Target, a Pseudomonas aeruginosa glycosyltransferase: LLALTGVLGIGEGHLFHHRKARRLVSGDFAKSGSLFQDFHRVIGWSGTSGGYRFLYDIEIPLSHLFRDHPEWKLRIVSDRPPEFKVIPAEKVEFIRWTETNEVETIAGMDIGIMPLADDLWSRGKCSYKMLLYMACGLPVVVSEYGMNRDVLARGFIGYGAVDDEGWYESLAALVKDPEARVRAGQNGRDIIERHYSLDVVCDLWAMVIGSVAPGKGTR

Starting design, an 88-residue minibinder: SLDEEEKKELFKKVFRFIKIIGKYAGGEFSEEQTKKLKEILKILIDFYVEGKLDELVEALEEFAKKNNLSEEEVLALKIFVSIFLSFA

Structure prediction before any mutation:
């Protein structure tokens, strides 16, 4: 672990800091008139609208969380607005996703979420959004399946949840504890820098690919 | 099986994601790092298109055991494969 950081020359001085500036990244945000300029706390989800079914699966615990912690709001970064049945519209900020605004809109969140279903797809996927949230220095709450479990096991970066009670309790724990949010965000950044940086991943894959070089292995 | 345009789109999506992670984890990529990433991604996409990604994952696990890779190094490799599954 330490050898990888030193050998690859990966710097340790570049942190996404604890403070986040909430920012406008597109005209859609400006058109909504909701800038969150009052420094509201933001739970955020980024994904395509095809993933909304997973968000809707946890709508009830989210609604309870916003009822109990009214200073917190939900940011949705996606191709089209969600249609929540229970969460009040004034709790939701929709930002239309673009290739150029993804990082800034995520960096403006305080907690990143990624609900998923427990199915065959989840076992074979790493939610790349989890890694992106971590790289942006956010604590996370994710469905505790597949590779998400393995990443959660690397250190305190937030929580895994599998049912409504777990979702509510995990989010509430982070909402109530700013120091835990900072610590989890720092830990997530450290994990990304040490284990999932370009040089680490590419060097390891080059060695694996070299071990199975095409042509020689097929004869 | 993917056609050439689909392969290009998969490459762009994965390449962009990895550059974003790298930028936020350790700063800008050098031209050499970018070139290495492109070479690795092209090879991984070829394995995926040929239906050999499972074979590559098995080789990864055998390589990890033979070379005493840490659990964290193995996880990094598996996550990289999982990224293709998320975009494919």
């Amino acid at each position: 672990l330490l050898a990888l950081t030193g050998v690859l020359g990966i710097g340790e001085g570049h942190l996404f800091h604890h403070r986040k500036a909430r920012r406008l990244v597109s005209g859609d945000f400006a058109k909504s008139g909701s800038l969150f300029q009052d420094f509201h706390r933001v739970i955020g989800w980024s994904g395509t609208s095809g993933g909304y079914r997973f968000l809707y699966d946890i709508e009830i615990p989210l609604s309870h969380l916003f009822r109990d912690h009214p200073e917190w709001k939900l940011r949705i970064v996606s191709d089209r607005p969600p249609e929540f049945k229970v969460i009040p519209a004034e709790k939701v900020e929709f930002i239309r996703w673009t290739e150029t605004n993804e990082v800034e809109t995520i960096a403006g969140m305080d907690i990143g979420i990624m609900p998923l279903a427990d199915d065959l797809w989840s076992r074979g996927k790493c939610s790349y959004k989890m890694l992106l949230y971590m790289a942006c220095g956010l604590p996370v709450v994710v469905s505790e399946y597949g590779m998400n479990r393995d990443v959660l096991a690397r250190g305190f970066i937030g929580y895994g949840a599998v049912d409504d009670e777990g979702w509510y309790e995990s989010l509430a724990a982070l909402v109530k504890d700013p120091e835990a949010r900072v610590r989890a965000g720092q830990n997530g950044r450290d994990i990304i820098e040490r284990h999932y940086s370009l040089d680490v991943v590419c060097d390891l894959w080059a060695m694996v690919i070299g071990s199975v070089a095409p042509g020689k292995g097929t004869r | 099986s993917l056609d050439e345009e689909e392969k290009k789109e998969l490459f762009k999506k994965v390449f962009r994601f990895i550059k974003i992670i790298g930028k936020y984890a350790g700063g800008e990529f050098s031209e050499e790092q970018t070139k290495k990433l492109k070479e690795i991604l092209k090879i991984l996409i070829d394995f995926y298109v040929e239906g050999k990604l499972d074979e590559l994952v098995e080789a990864l696990e055998e390589f990890a055991k033979k070379n005493n890779l840490s659990e964290e190094e193995v996880l990094a490799l598996k996550i990289f494969v999982s990224i293709f599954l998320s975009f494919a």

The target site was mostly helical, combining nonpolar and aromatic residues (including Tyr128, Leu131, Tyr196, Leu198 and Trp205) with polar ones (including Glu99, Arg154, His195 and Asp199). All structures and binding effects were computed rather than measured. Each trial mutated the best binder so far, called the parent sequence.

## Trial 1: I79A

I79A shortened a side chain in helix 4 of the starting binder, which could not be placed reliably on the target. In silico, the mutation lowered affinity. The variant also lacked a dependable pose, so contacts could not explain the result, and it was discarded.

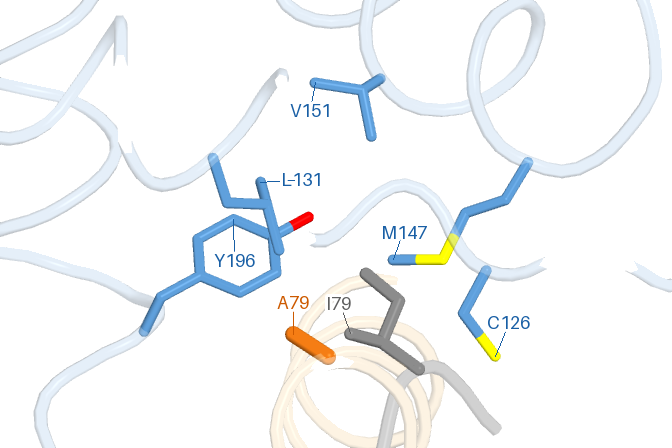
Binder mutation I79A with target Leu131, Met147 and Tyr196; close-ups show the old side chain in gray, the new in orange and target residues in blue. The close-ups each come from a single predicted structure, whose polar contacts are dashed; the text goes by what most predictions agree on, which may be fewer bonds.

## Trial 2: K78L

K78L replaced a charged helix 4 residue, whose contacts were unknown, with a hydrophobic one. The predicted effect on binding was unfavorable. The binding mode remained unresolved, and the parent sequence was kept.

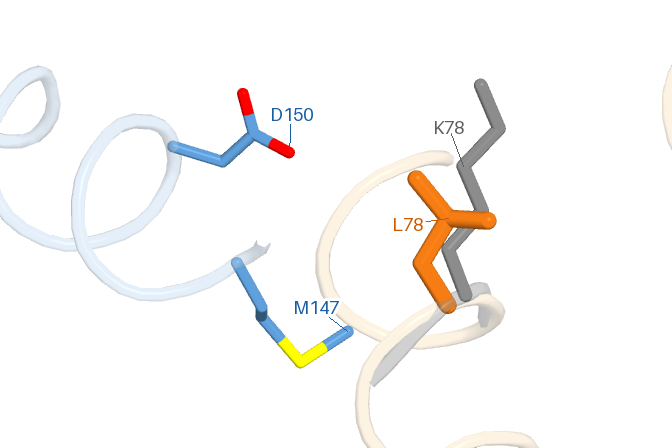
K78L with target Met147 and Asp150.

## Trial 3: L56P and L77Y

L56P in helix 3 and L77Y in helix 4 replaced leucines with no assignable partners. The variant lost predicted affinity and was dropped. No reliable pose emerged; proline may have disturbed helix 3, but its effect was not isolated.

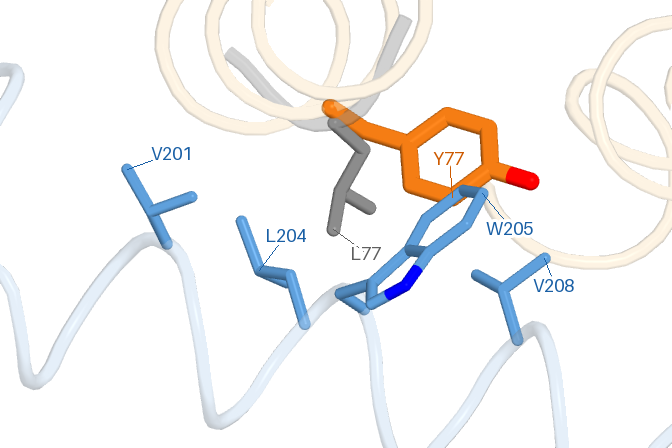
L77Y with target Val201, Leu204, Trp205 and Val208.

## Trial 4: F17W, K78A and I79L

F17W enlarged an aromatic residue in helix 1, while K78A and I79L altered helix 4 of the still unplaced binder. With these in the sequence, computed affinity was lower. Placement stayed uncertain, leaving the cause unknown, and none was retained.

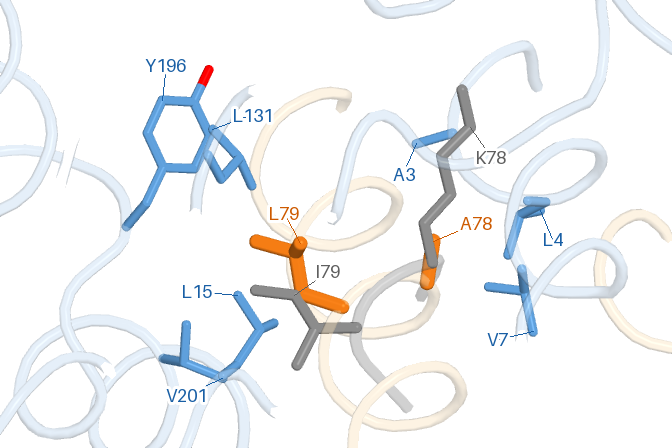
I79L and K78A with target residues including Leu131, Tyr196 and Val201, the old binder superposed on the new pose.

## Trial 5: F80K

F80K put a charge in place of a helix 4 aromatic ring with undetermined contacts. In silico, binding weakened, and the parent sequence stood. Loss of hydrophobic surface was a plausible cause, although there was no trustworthy pose to support it.

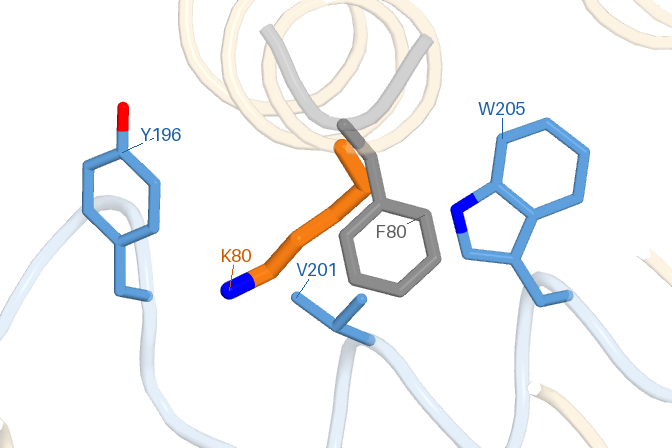
F80K with target Tyr196, Val201 and Trp205.

## Trial 6: I21L

I21L exchanged a helix 1 isoleucine, also without defined partners, for its isomer. The prediction was favorable, and the variant became the parent sequence. The binder now adopted a defined pose, with its Leu21 against target Leu131, Leu132 and Tyr196. Leucine branches farther from the backbone and favors helices, so it may have fitted this hydrophobic patch better.

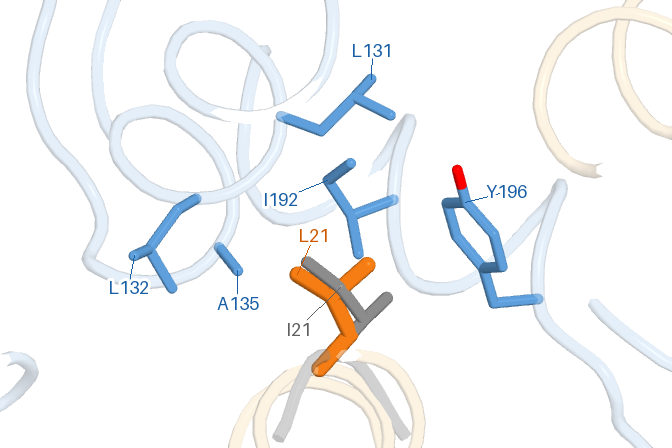
I21L with target Leu131, Leu132 and Tyr196.

## Trial 7: N67L and I79P

N67L changed a helix 3 residue with no persistent target contact, and I79P one that rested on target Leu131 and Tyr196. The variant suffered a large loss of predicted affinity and was rejected. The defined pose disappeared. Proline, which cannot donate a backbone hydrogen bond, probably disrupted helix 4, although N67L could have contributed.

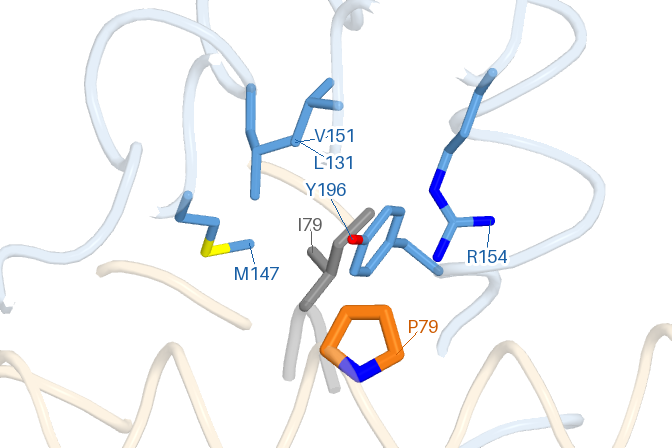
I79P with target Leu131, Met147 and Tyr196.

## Trial 8: Q33T and L85E

Q33T replaced a helix 2 glutamine that contacted target Leu198 and hydrogen-bonded to Asp199; L85E replaced a helix 4 leucine that grazed target Lys125. Once both were present, modelled affinity was higher, and both were kept.

Binder Thr33 preserved the hydrogen bond and packed against target Leu198, Asp199 and Cys202, while binder Glu85 had no lasting partner. The pose shifted, bringing binder Phe80 onto target Leu198 and drawing binder Ala25 off target Ile192. Compact threonine may have seated more closely, or glutamate better suited an exposed position.

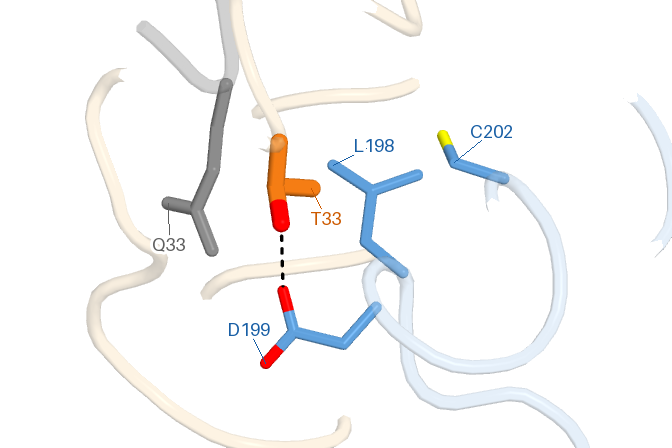
Q33T with target Leu198, Asp199 and Cys202.

## Trial 9: R16K

R16K replaced a helix 1 arginine that formed a salt bridge with target Glu99. In silico, it raised affinity and was carried forward. Binder Lys16 lay against target Thr100 instead. Elsewhere, binder Glu72 gained a hydrogen bond to target His195, while binder Glu71 lost its salt bridge to target Arg154. These mixed changes did not clearly explain the gain.

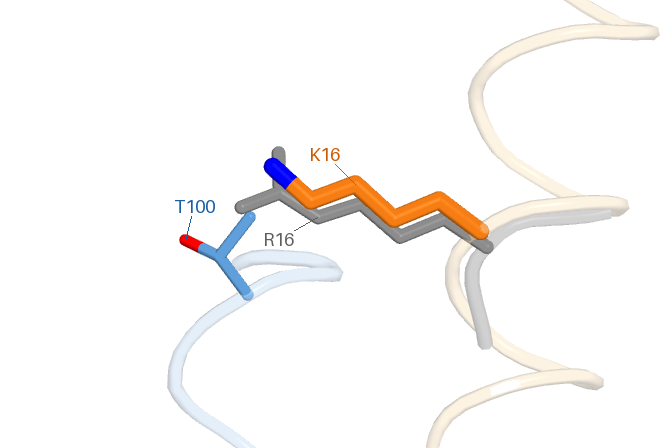
R16K with target Thr100, the old binder superposed on the new pose.

## Trial 10: F17H, A76S and V81L

F17H replaced a ring touching target Glu99, Glu102 and Tyr128. In helix 4, A76S changed a residue touching target Tyr196, and V81L one without a stable partner. The combination was favorable for predicted binding and entered the parent sequence.

In a shifted pose, binder His17 kept only target Tyr128, binder Ser76 hydrogen-bonded to target His195, including its backbone, and binder Leu81 reached target Trp205. Binder Lys16 also formed a salt bridge with target Glu99. The added hydroxyl and longer hydrophobic side chain may both have helped, but no mutation was tested alone.

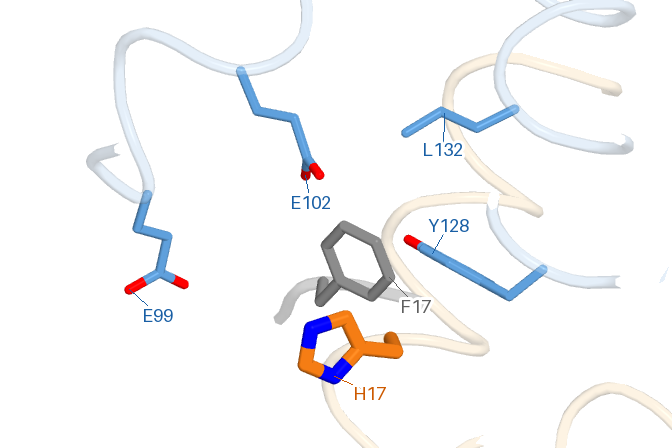
F17H with target Glu99, Glu102, Tyr128 and Leu132.

## Trial 11: F47L, E50N and E72T

In helix 2, F47L altered a contact with target Val212, and E50N a residue with no consistent partner. E72T removed a helix 4 carboxylate that paired with target Arg154 and Arg194, at a position also hydrogen-bonded to target His195. The variant lost computed affinity and was set aside.

Binder Leu47 and Asn50 did not engage the target, and binder Thr72 merely rested against target His195. Loss of the salt bridges and hydrogen bonds was a likely cause, though inseparable from the helix 2 changes.

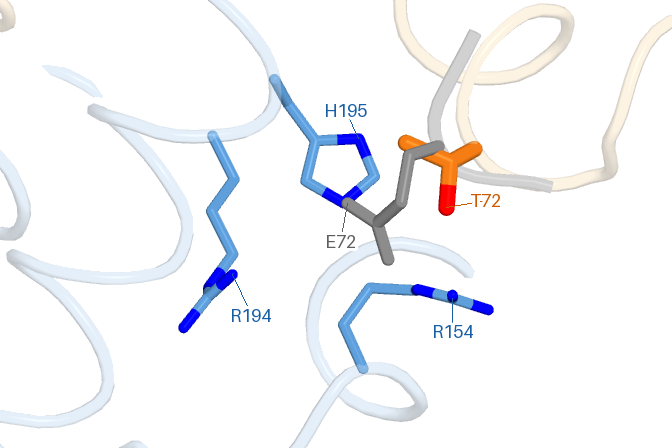
E72T with target Arg154, Arg194 and His195.

## Trial 12: L75A and S82T

In helix 4, L75A truncated a leucine lying against target Arg154 and His195, and S82T enlarged a serine that brushed target Met147. With both in place, predicted affinity was much lower, and neither was kept.

Binder Thr82 packed against target Met147, but binder Ala75 scarcely reached target Arg154, and binder Glu72 lost a hydrogen bond to target His195. Removing bulk at position 75 may have undermined this part of the interface, although S82T could not be excluded.

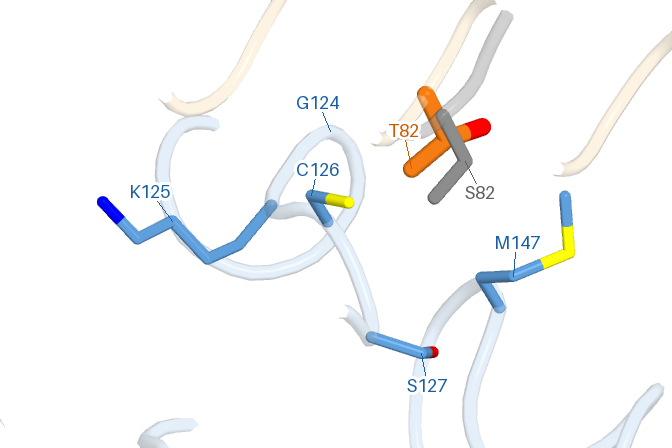
S82T with target Lys125, Cys126 and Met147.

## Trial 13: K16R, T33G and E85M

K16R restored arginine at the salt bridge with target Glu99, T33G removed a side chain engaging target Leu198 and Asp199, and E85M replaced a residue skimming target Gly124 and Lys125. In silico, affinity was essentially unaltered, so the parent sequence stayed.

Binder Arg16 kept the salt bridge, binder Gly33 lost the hydrogen bond to target Asp199 and most packing, and binder Met85 settled against target Lys125. Gains and losses may have cancelled.

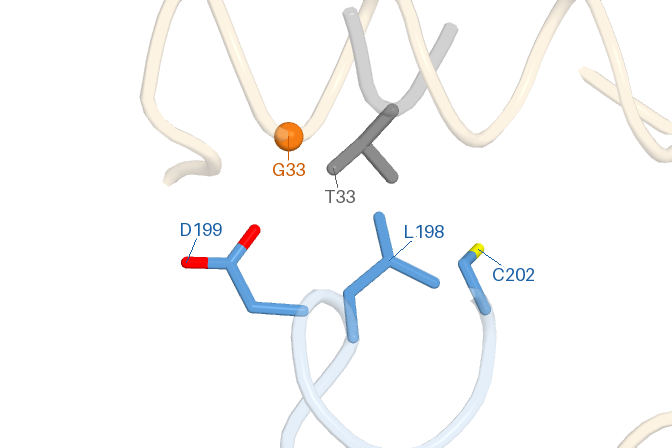
T33G with target Leu198, Asp199 and Cys202.

## Trial 14: I83V

I83V trimmed a helix 4 residue contacting target Tyr128, Leu131 and Tyr196. The computed effect was favorable, and the mutation was adopted. Binder Val83 retained both tyrosine contacts but not target Leu131. New hydrogen bonds joined binder Ser30 to target Asp199 and binder Tyr24 to target Arg189, suggesting that the smaller side chain let the binder settle better elsewhere.

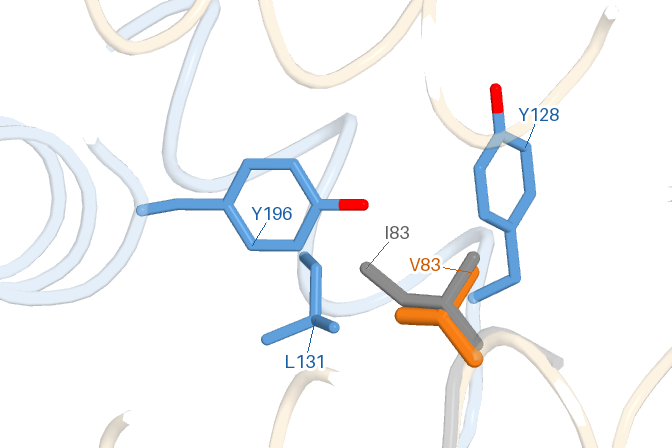
I83V with target Tyr128, Leu131 and Tyr196.

## Trial 15: E73K and L75F

E73K reversed the charge of a helix 4 residue touching target Leu204, and L75F enlarged the leucine against target Arg154 and His195. The variant gained predicted affinity, and both mutations were retained.

Binder Lys73 still touched target Leu204, while binder Phe75 added target Met147, Asp150 and Val151 to the earlier contacts. Binder Val83 lost target Tyr128. A benefit from the broader ring would agree with the decline of the variant containing L75A, although neither trial isolated position 75.

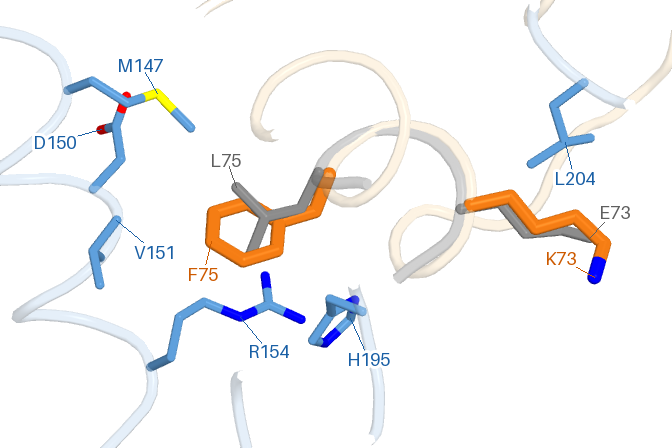
L75F and E73K with target Met147, Asp150, Val151, Arg154, His195 and Leu204.

## Final design and target preferences

The best design came from trial 15: SLDEEEKKELFKKVFKHIKILGKYAGGEFSEETTKKLKEILKILIDFYVEGKLDELVEALEEFAKKNNLSEEKVFSLKIFLSVFESFA

It carried R16K, F17H, I21L, Q33T, E73K, L75F, A76S, V81L, I83V and L85E. Its interface was modelled with confidence, and its predicted binding was far better than that of the starting design.

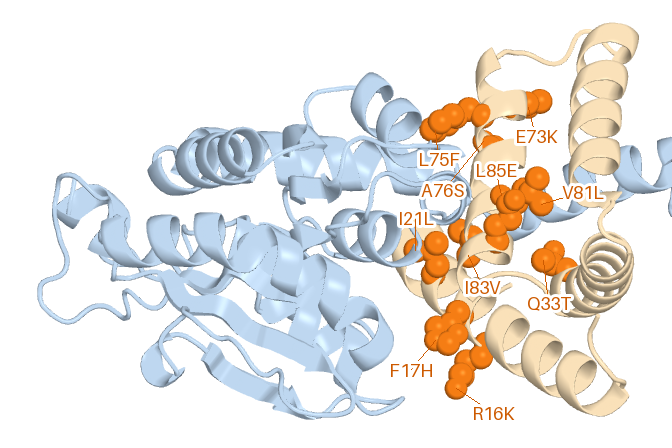
The final complex, with the target in pale blue, the binder in pale orange and side chains differing from the start as orange spheres.

The predictions favored a hydrophobic binder face, with Leu21 and Ile79 against target Leu131 and Tyr196, a compact Val83 beside that tyrosine, and binder Leu77, Phe80 and Leu81 on target Trp205. Among the retained changes, only binder Leu21, Lys16 and Val83 were supported by single mutations.

Combined mutations suggested a preference for a large side chain such as phenylalanine at binder position 75, a carboxylate at 72 facing target Arg154 and His195, and small hydroxyl residues at 76 and, less certainly, 33, for target His195 and Asp199 respectively. The predictions disfavored variants that put proline in binder helices, alanine at 75 or 79, a nonpolar residue at 78, lysine at 80 or threonine at 72.